Student: How does the starting design sit on its target?

Tutor: It is a helical minibinder of 69 residues, set against a bacterial DUF2634 domain-containing protein. All structures and binding effects here are predictions from computer models, not measurements.

Student: The target reads: MTSINTFDLQLTPGELGQQQDLNRVDGRKNLAQAIVNRFYTRRGELTKLGHPSYGSRLYLLMGEPNNIRTRKLAELYIRECLEQESRIAEIKEIRFEPPSRDLDKRNVLLTTIILQPVGESTALNIQLAINL

The starting binder reads: MTLAEILVEGKQTGALPASALREMVRSMSKEEIKKTKAELFEMVYEVKDQDLNDAALDIYLMVWRVLSE

This is the structural model for those sequences.
Amino acid sequence: MTSINTFDLQLTPGELGQQQDLNRVDGRKNLAQAIVNRFYTRRGELTKLGHPSYGSRLYLLMGEPNNIRTRKLAELYIRECLEQESRIAEIKEIRFEPPSRDLDKRNVLLTTIILQPVGESTALNIQLAINL
Amino acid sequence: MTLAEILVEGKQTGALPASALREMVRSMSKEEIKKTKAELFEMVYEVKDQDLNDAALDIYLMVWRVLSE
């Protein structure tokens, strides 16, 4: 129910709209969905199912201000979570947008993750919205 | 002192430059890395002194970044 479990996952338009090898596109979508599922699951929630380390600690950021420390924690939790995903060969970049000029209620951490899947030459671009 | 504590103190006091800190991480065994990550996480989560906490967070991020080189 917390806002930090809300993610807006995007693939590049070329990956979704091109008429090309659908098996490759399906595999990239499957990896992207698996990553989102890991972020949506609180680490420790699946302990009774034999998966105590599955998931992320991103939920700990709820209520935190969108400042430099929160962004460092977000990167830490993202890297910790993705270490378990064996289909990722490399995390090329984790980037956060600066805080919105509208300080109203837009405590949203807009996140871009660029990663290299195993066995592919094309990076996967994942965009998230982490509600703080 | 554990490796996590050595890294964090070296960062906080300025006794170890960034290149030395990274080289220490590169020389660690898989078991040392596992233990050090766990201790750094606990420091980031539990330590109340803000300056020490910030150093621990910077070191923990450095460890993750070095291992992905």
């Amino acid at each position: 129910m917390t806002s930090i479990n809300t993610f807006d996952l995007q693939l590049t338009p070329g990956e979704l709209g091109q008429q090309q090898d659908l098996n490759r596109v399906d595999g990239r979508k499957n990896l992207a969905q698996a990553i989102v599922n890991r972020f949506y699951t609180r680490r420790g929630e699946l302990t009774k199912l034999g998966h105590p380390s599955y998931g992320s600690r991103l939920y700990l950021l709820m209520g935190e201000p969108n400042n430099i420390r929160t962004r460092k924690l977000a990167e830490l939790y993202i890297r910790e979570c993705l270490e378990q995903e064996s289909r990722i060969a490399e995390i090329k970049e984790i980037r956060f947008e600066p805080p919105s000029r509208d300080l109203d209620k837009r405590n949203v951490l807009l996140t871009t993750i660029i990663l290299q899947p195993v066995g592919e030459s094309t990076a996967l671009n994942i965009q998230l919205a982490i509600n703080l | 002192m554990t490796l996590a504590e050595i890294l964090v103190e070296g960062k906080q006091t300025g006794a170890l430059p960034a290149s030395a800190l990274r080289e220490m991480v590169r020389s660690m065994s898989k078991e040392e890395i596992k233990k050090t990550k766990a201790e750094l996480f606990e420091m980031v989560y539990e330590v109340k002194d803000q300056d020490l906490n910030d150093a621990a967070l910077d070191i923990y991020l450095m460890v993750w970044r070095v291992l992905s080189e």

Tutor: The binder's fourth helix lies along the target's helical stretch from Arg69 to Glu83. Binder Leu57, Tyr60, Leu61 and Trp64 cover a patch around target Leu73 and Leu76, edged by salt bridges. The third helix adds contacts alongside, including binder Phe41 against the target's loop residue Arg57.

Student: Binder Asn53 hydrogen-bonds to target Arg69. Does Asn53Leu weaken binding?

Tutor: Yes, it is predicted to, and the variant has no dependable pose. Leucine is similar in size but lacks the amide, so the lost hydrogen bond may matter.

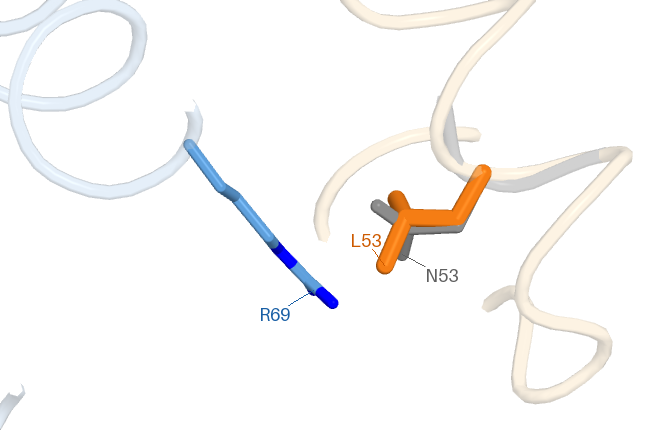
Asn53Leu beside target Arg69, with the old side chain gray, the new one orange and target residues blue. Dashes in these pictures mark polar contacts in a single prediction; only those that persist from model to model count as bonds in the text.

Student: Which way does binding move if that Arg69 contact is changed by Asn53Tyr?

Tutor: Downward in the prediction, again without a reliable placement. Tyrosine can hydrogen-bond, but its hydroxyl probably lies too far out to replace the compact amide.

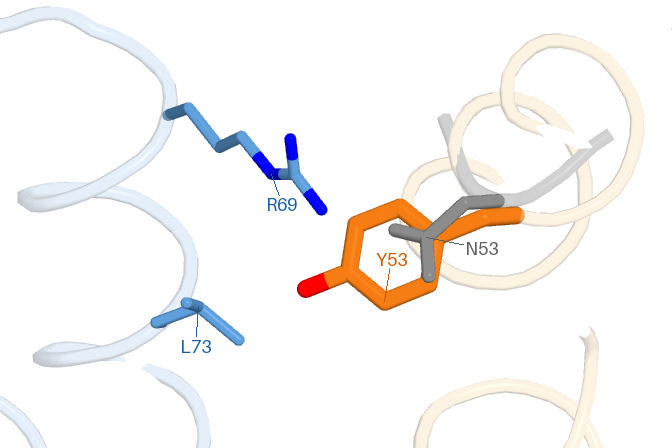
Asn53Tyr with target Arg69 and Leu73.

Student: Is Asn53Glu with Asp58Trp likely to strengthen binding? Besides Asn53's bond, that alters binder Asp58's salt bridge to target Lys72.

Tutor: No, it probably weakens it, and the pose is uncertain. Glutamate could in principle pair with Arg69, while tryptophan cannot supply a salt bridge, but their effects can't be separated.

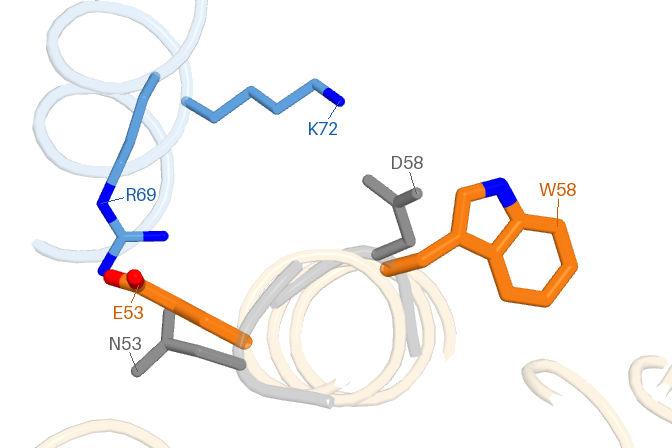
Asn53Glu and Asp58Trp laid onto the earlier pose, with target Arg69 and Lys72.

Student: Binder Leu57 rests against target Arg69, Lys72 and Leu73. Does Leu57Trp make a weaker binder?

Tutor: Yes, a weaker one is predicted, with no convincing fit. The large ring may crowd a space that leucine already fills.

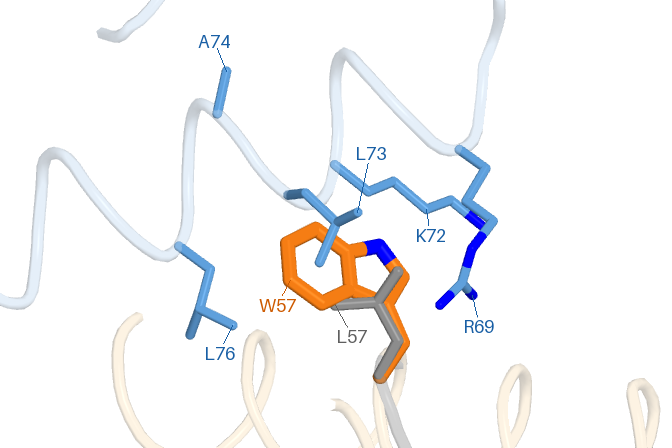
Leu57Trp laid onto the earlier pose, among target Arg69, Lys72, Leu73 and Leu76.

Student: Binder Lys37 forms a salt bridge with target Glu83. Where does Lys37Tyr take binding?

Tutor: Downward, by the model, which cannot place the variant confidently. Losing the positive charge opposite Glu83 is a plausible cause.

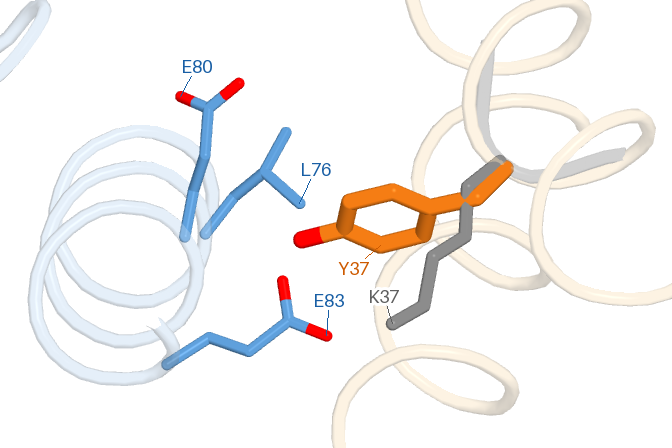
Lys37Tyr laid onto the earlier pose, near target Leu76, Glu80 and Glu83.

Student: Binder Val44 only grazes target Arg69 and Leu73. Is Val44Glu likely to help?

Tutor: No, it probably weakens binding, and no clear pose emerges. Despite the nearby arginine, a charge next to Leu73 may be costly to shield from water.

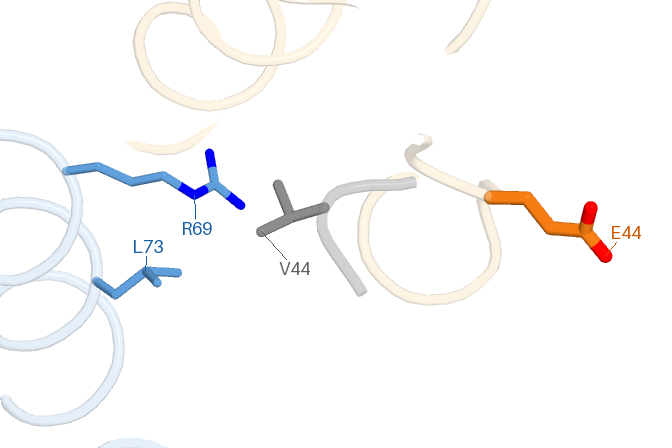
Val44Glu laid onto the earlier pose, with target Arg69 and Leu73.

Student: Binder Leu61 lies against target Lys72, Glu75 and Leu76. Does Leu61Asp weaken binding?

Tutor: Yes, in the prediction, and the placement becomes doubtful. Aspartate offers little nonpolar surface to Leu76 and may repel Glu75.

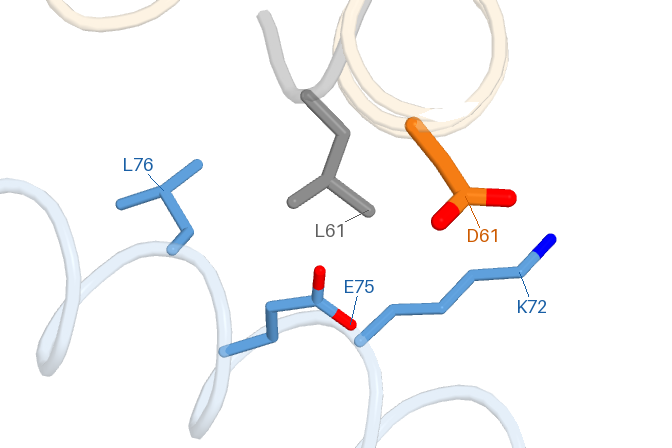
Leu61Asp with target Lys72, Glu75 and Leu76.

Student: Which direction does binding move with Asp58Asn and Leu61Trp, which alter the Lys72 salt bridge and that same leucine contact?

Tutor: Downward, as computed, with no trustworthy pose. The lost charge, the added bulk or both could be responsible.

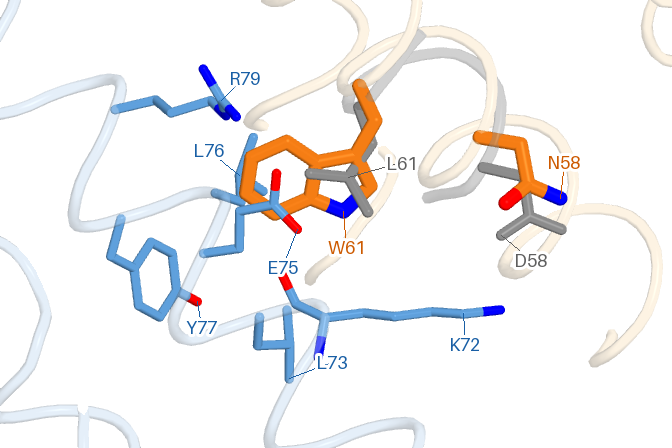
Asp58Asn and Leu61Trp laid onto the earlier pose, near target Lys72, Glu75, Leu76 and Arg79.

Student: Are Val44Ala and Leu61Ile likely to strengthen it? One sits lightly by target Leu73, the other against Leu76.

Tutor: No, they probably weaken it, leaving the pose unsettled. Both stay nonpolar, so size or shape may matter, though neither change is isolated.

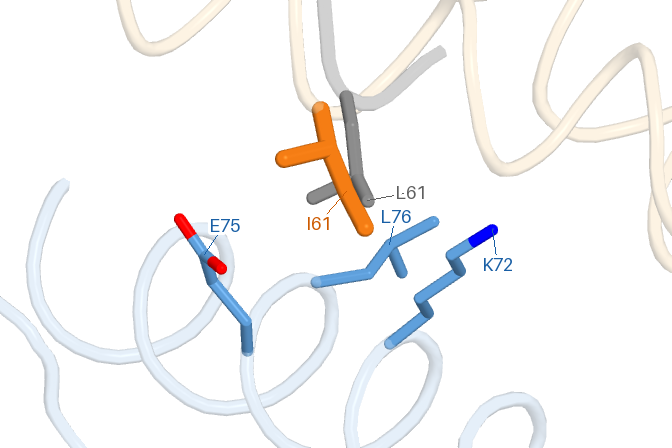
Leu61Ile with target Lys72, Glu75 and Leu76.

Student: Binder Gln50 just brushes target Arg69. Does Gln50Arg make a weaker binder?

Tutor: Not weaker; it is predicted to be stronger, and this variant becomes the working design. Arg50 lies against Arg69 despite their like charges. Arginines can stack their flat ends, which might offset the repulsion, but the contacts don't fully explain the gain.

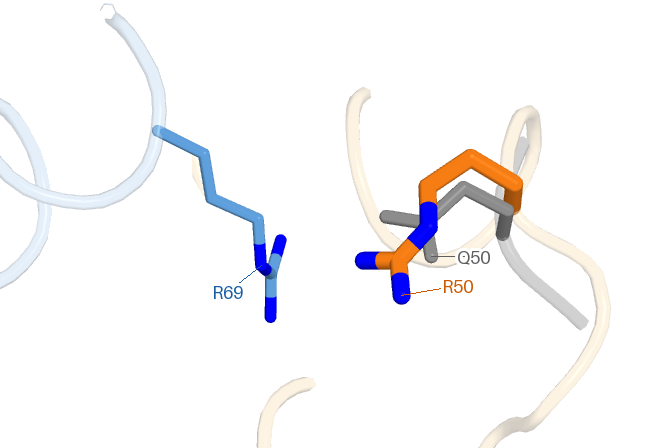
Gln50Arg beside target Arg69.

Student: Binder Trp64 touches target Leu76, Arg79, Glu80 and Glu83. Which way does binding go with Trp64Tyr?

Tutor: Upward in the model, so Tyr64 joins Arg50 in the working design. It keeps Leu76, Arg79 and Glu80 but lets go of Glu83. A smaller ring with a polar tip may better suit this border between nonpolar and charged surface.

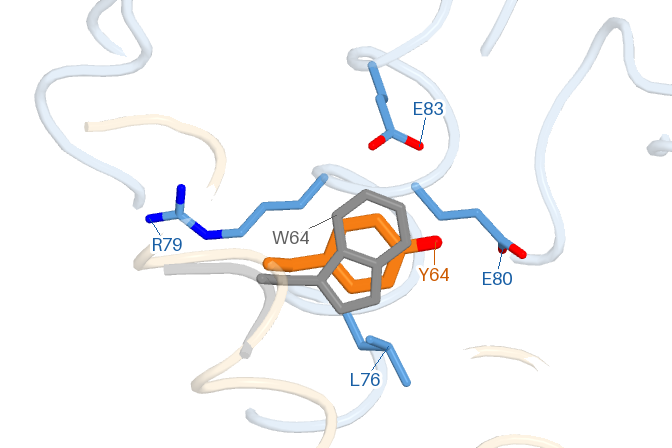
Trp64Tyr with target Leu76, Arg79, Glu80 and Glu83.

Student: Is Asn53Arg with Tyr64Ala likely to strengthen binding? That replaces Arg69's hydrogen-bond partner and the ring over Leu76.

Tutor: No, it probably weakens it greatly, and no credible pose remains. Arginine may repel Arg69 from this position, and alanine would leave Leu76 less covered. Either could account for it.

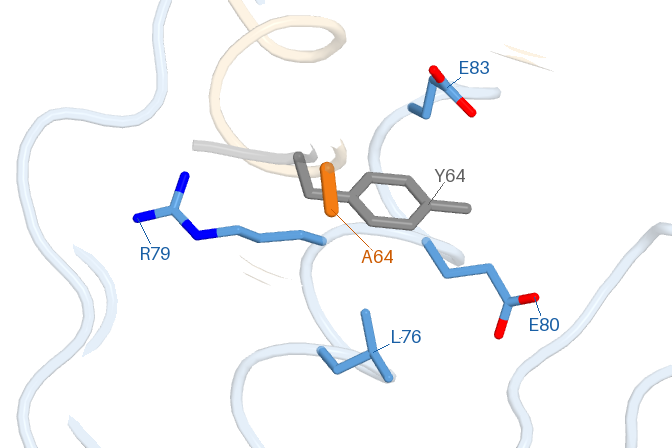
Tyr64Ala laid onto the earlier pose, with target Leu76, Arg79, Glu80 and Glu83.

Student: Binder Asp58 pairs with target Lys72. Does Asp58Gly alone weaken binding?

Tutor: Yes, by a large predicted margin, with no reliable pose. Glycine removes the salt bridge and also tends to loosen helices, so the cost may go beyond charge.

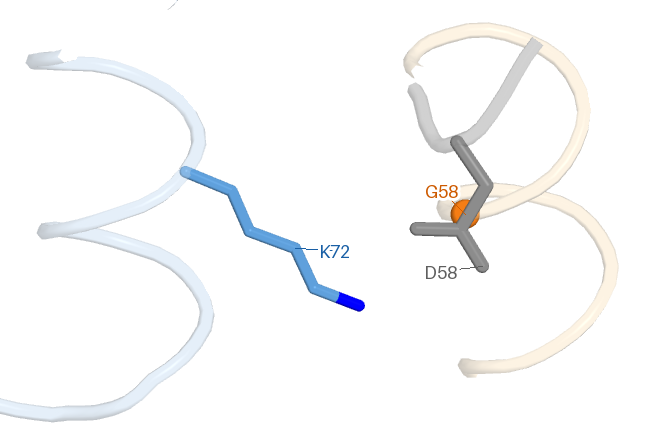
Asp58Gly laid onto the earlier pose, opposite target Lys72.

Student: Binder Lys11, in the first helix, has no lasting target contact. Which way does Lys11Tyr move binding?

Tutor: Nowhere; the prediction stays about flat, and the change isn't kept. Tyrosine also stays clear of the target, which probably explains it.

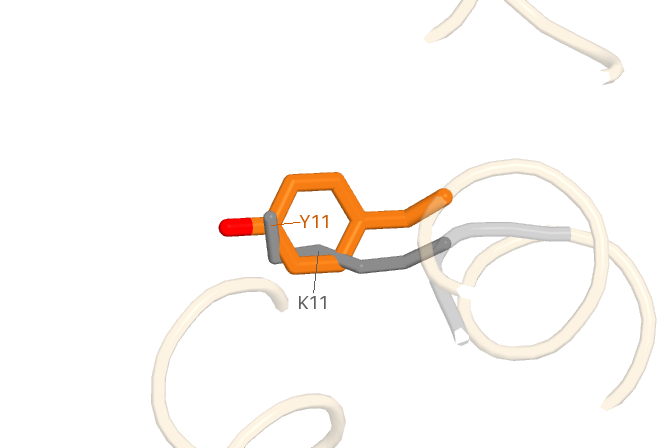
Lys11Tyr, with no target residue close enough to be drawn.

Student: Binder Tyr45, which began against target Leu60, now touches and hydrogen-bonds to target Tyr77. Binder Tyr64 covers Leu76, Arg79 and Glu80. Are Tyr45Arg and Tyr64Lys likely to help?

Tutor: No, binding is predicted to be far weaker, and the pose is in doubt. Trading both rings for flexible, charged chains may cost too much close contact, though their shares are unknown.

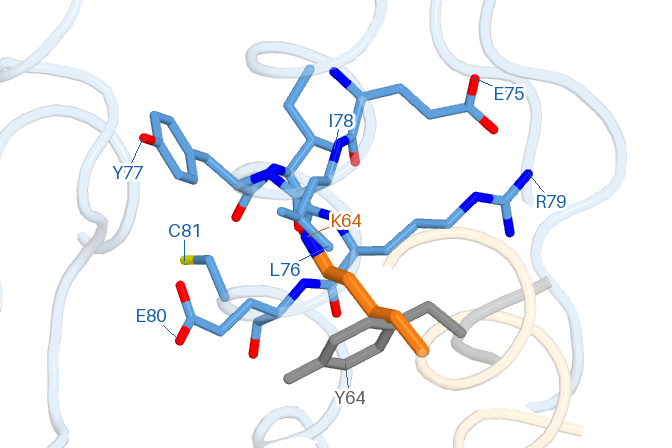
Tyr64Lys laid onto the earlier pose, near target Leu76, Arg79 and Glu80.

Student: Binder Tyr45 meets Tyr77, and binder Tyr60 leans on Leu76. Do Tyr45His and Tyr60His make a weaker binder?

Tutor: Not weaker; far stronger, by prediction, and both enter the working design. His45 retains the contact and hydrogen bond with Tyr77, and His60 still meets Leu76. Binder Arg65 stops resting on target Arg79, and binder Ser68 loses its hydrogen bond to it. Smaller rings may seat more easily, but the contacts don't explain the gain, and neither change can take the credit alone.

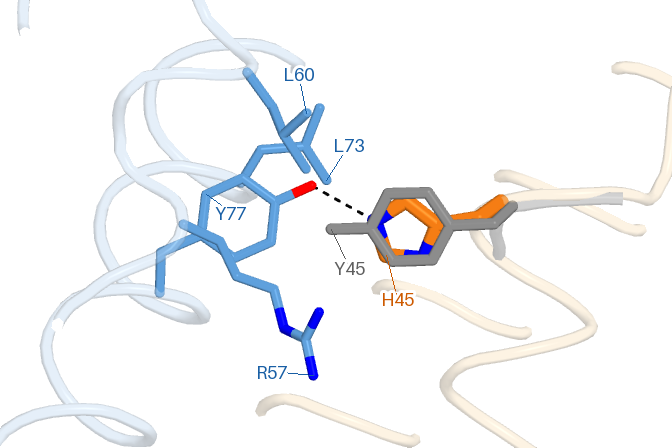
Tyr45His with target Arg57, Leu60, Leu73 and Tyr77.

Student: Binder Asp54 has a salt bridge to Arg69, and Leu61 meets Lys72, Glu75 and Leu76. Which direction does binding take with Asp54Glu and Leu61Ile?

Tutor: Sharply downward in the model. Glu54 holds no steady contact and Ile61 loses Leu76, although binder Tyr64 reaches Glu83 and Ser68 regains its bond to Arg79. Charge and nonpolar character are preserved, so length or branching seems to matter.

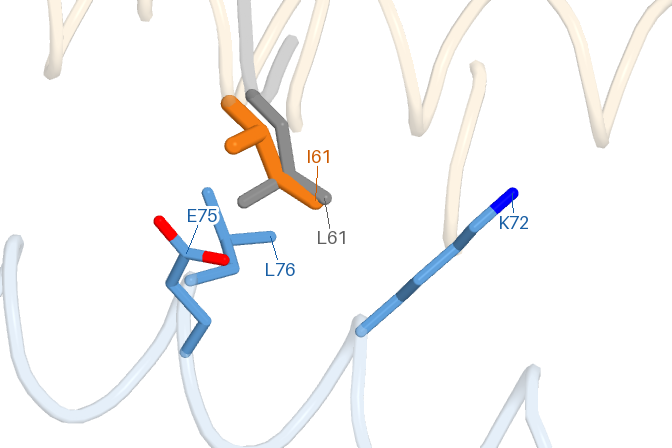
Leu61Ile with target Lys72, Glu75 and Leu76.

Student: Binder Arg65 pairs with target Glu75, close to the like-charged Arg79. Is Arg65Asn, together with Leu61His at the Leu76 contact, likely to strengthen binding?

Tutor: No, it probably weakens it greatly. His61 hydrogen-bonds to Lys72's backbone but leaves Leu76, and Asn65 has no lasting partner. Binder Tyr64 loses Leu76 and Glu80 while Phe41 picks them up, and Arg50 comes near Arg69's like charge. These gains apparently can't repay the lost salt bridge and central contacts.

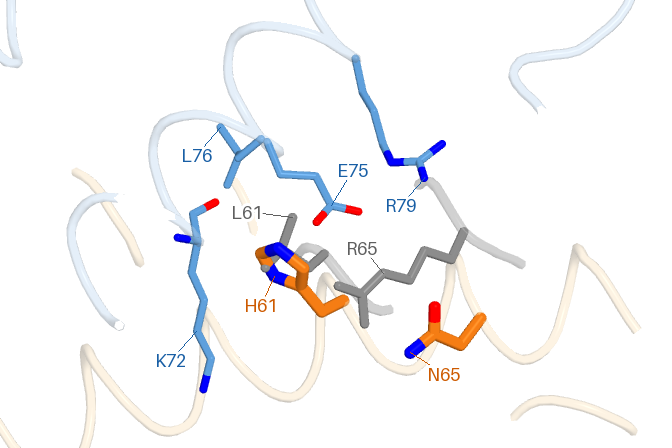
Leu61His and Arg65Asn with target Lys72, Glu75, Leu76 and Arg79.

Student: Binder Lys37 pairs with Glu83, and Tyr64 lies over Leu76, Arg79 and Glu80. Do Lys37Gln and Tyr64Lys weaken binding?

Tutor: Yes, they are expected to. Gln37 loses steady contact, while Lys64 keeps the tyrosine's neighbors and takes over the Glu83 salt bridge. Binder Arg65 and Ser68 also regain their contacts with Arg79. Moving the bridge may not make up for losing the ring, though the changes aren't tested apart.

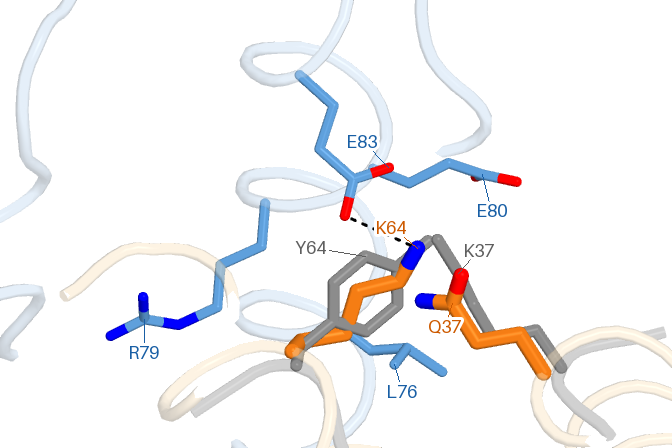
Lys37Gln and Tyr64Lys with target Leu76, Arg79, Glu80 and Glu83.

Student: Which design comes out best overall?

Tutor: The one carrying Tyr45His, Gln50Arg, Tyr60His and Trp64Tyr. Its predicted binding is far better than the start's, and its interface is confidently modelled. Its sequence is: MTLAEILVEGKQTGALPASALREMVRSMSKEEIKKTKAELFEMVHEVKDRDLNDAALDIHLMVYRVLSE

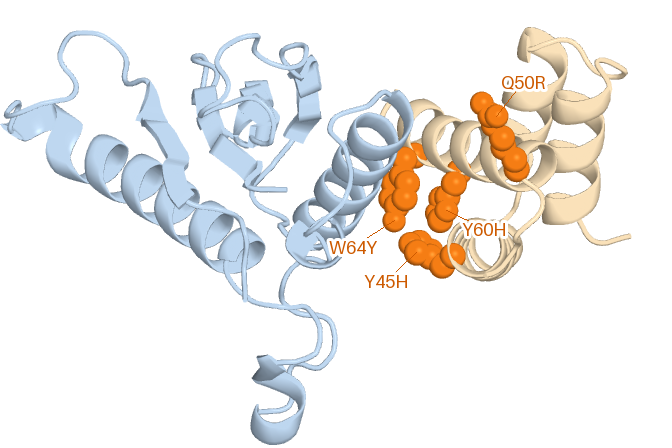
The final complex, with the target pale blue, the binder pale orange and side chains that differ from the start as orange spheres.

Student: So what does this target want from a binder?

Tutor: The predictions favor a closely fitted center, with binder Leu57 against target Leu73 and Leu61 against Leu76. Around it they favor modest rings: Tyr64 and His60 on Leu76, and His45 on Tyr77, with the histidines supported only as a pair. Binder Phe41 stays against target Arg57.

At the rim, they favor keeping binder Asn53 and Asp54 at Arg69, Asp58 at Lys72, Arg65 at Glu75 and Lys37 at Glu83. Binder Val44 ends with a backbone hydrogen bond to Arg69. Arg50 helps in the model, though it is not among the final design's steady contacts.

They argue against tryptophan at binder position 57, acids at 44 or 61, glycine at 58, and replacing Asn53 or Lys37 with the residues tried. Every variant that replaces Leu61 or removes the ring at 64 also fares worse, though mostly alongside another change, so even conservative substitutions at the center deserve caution.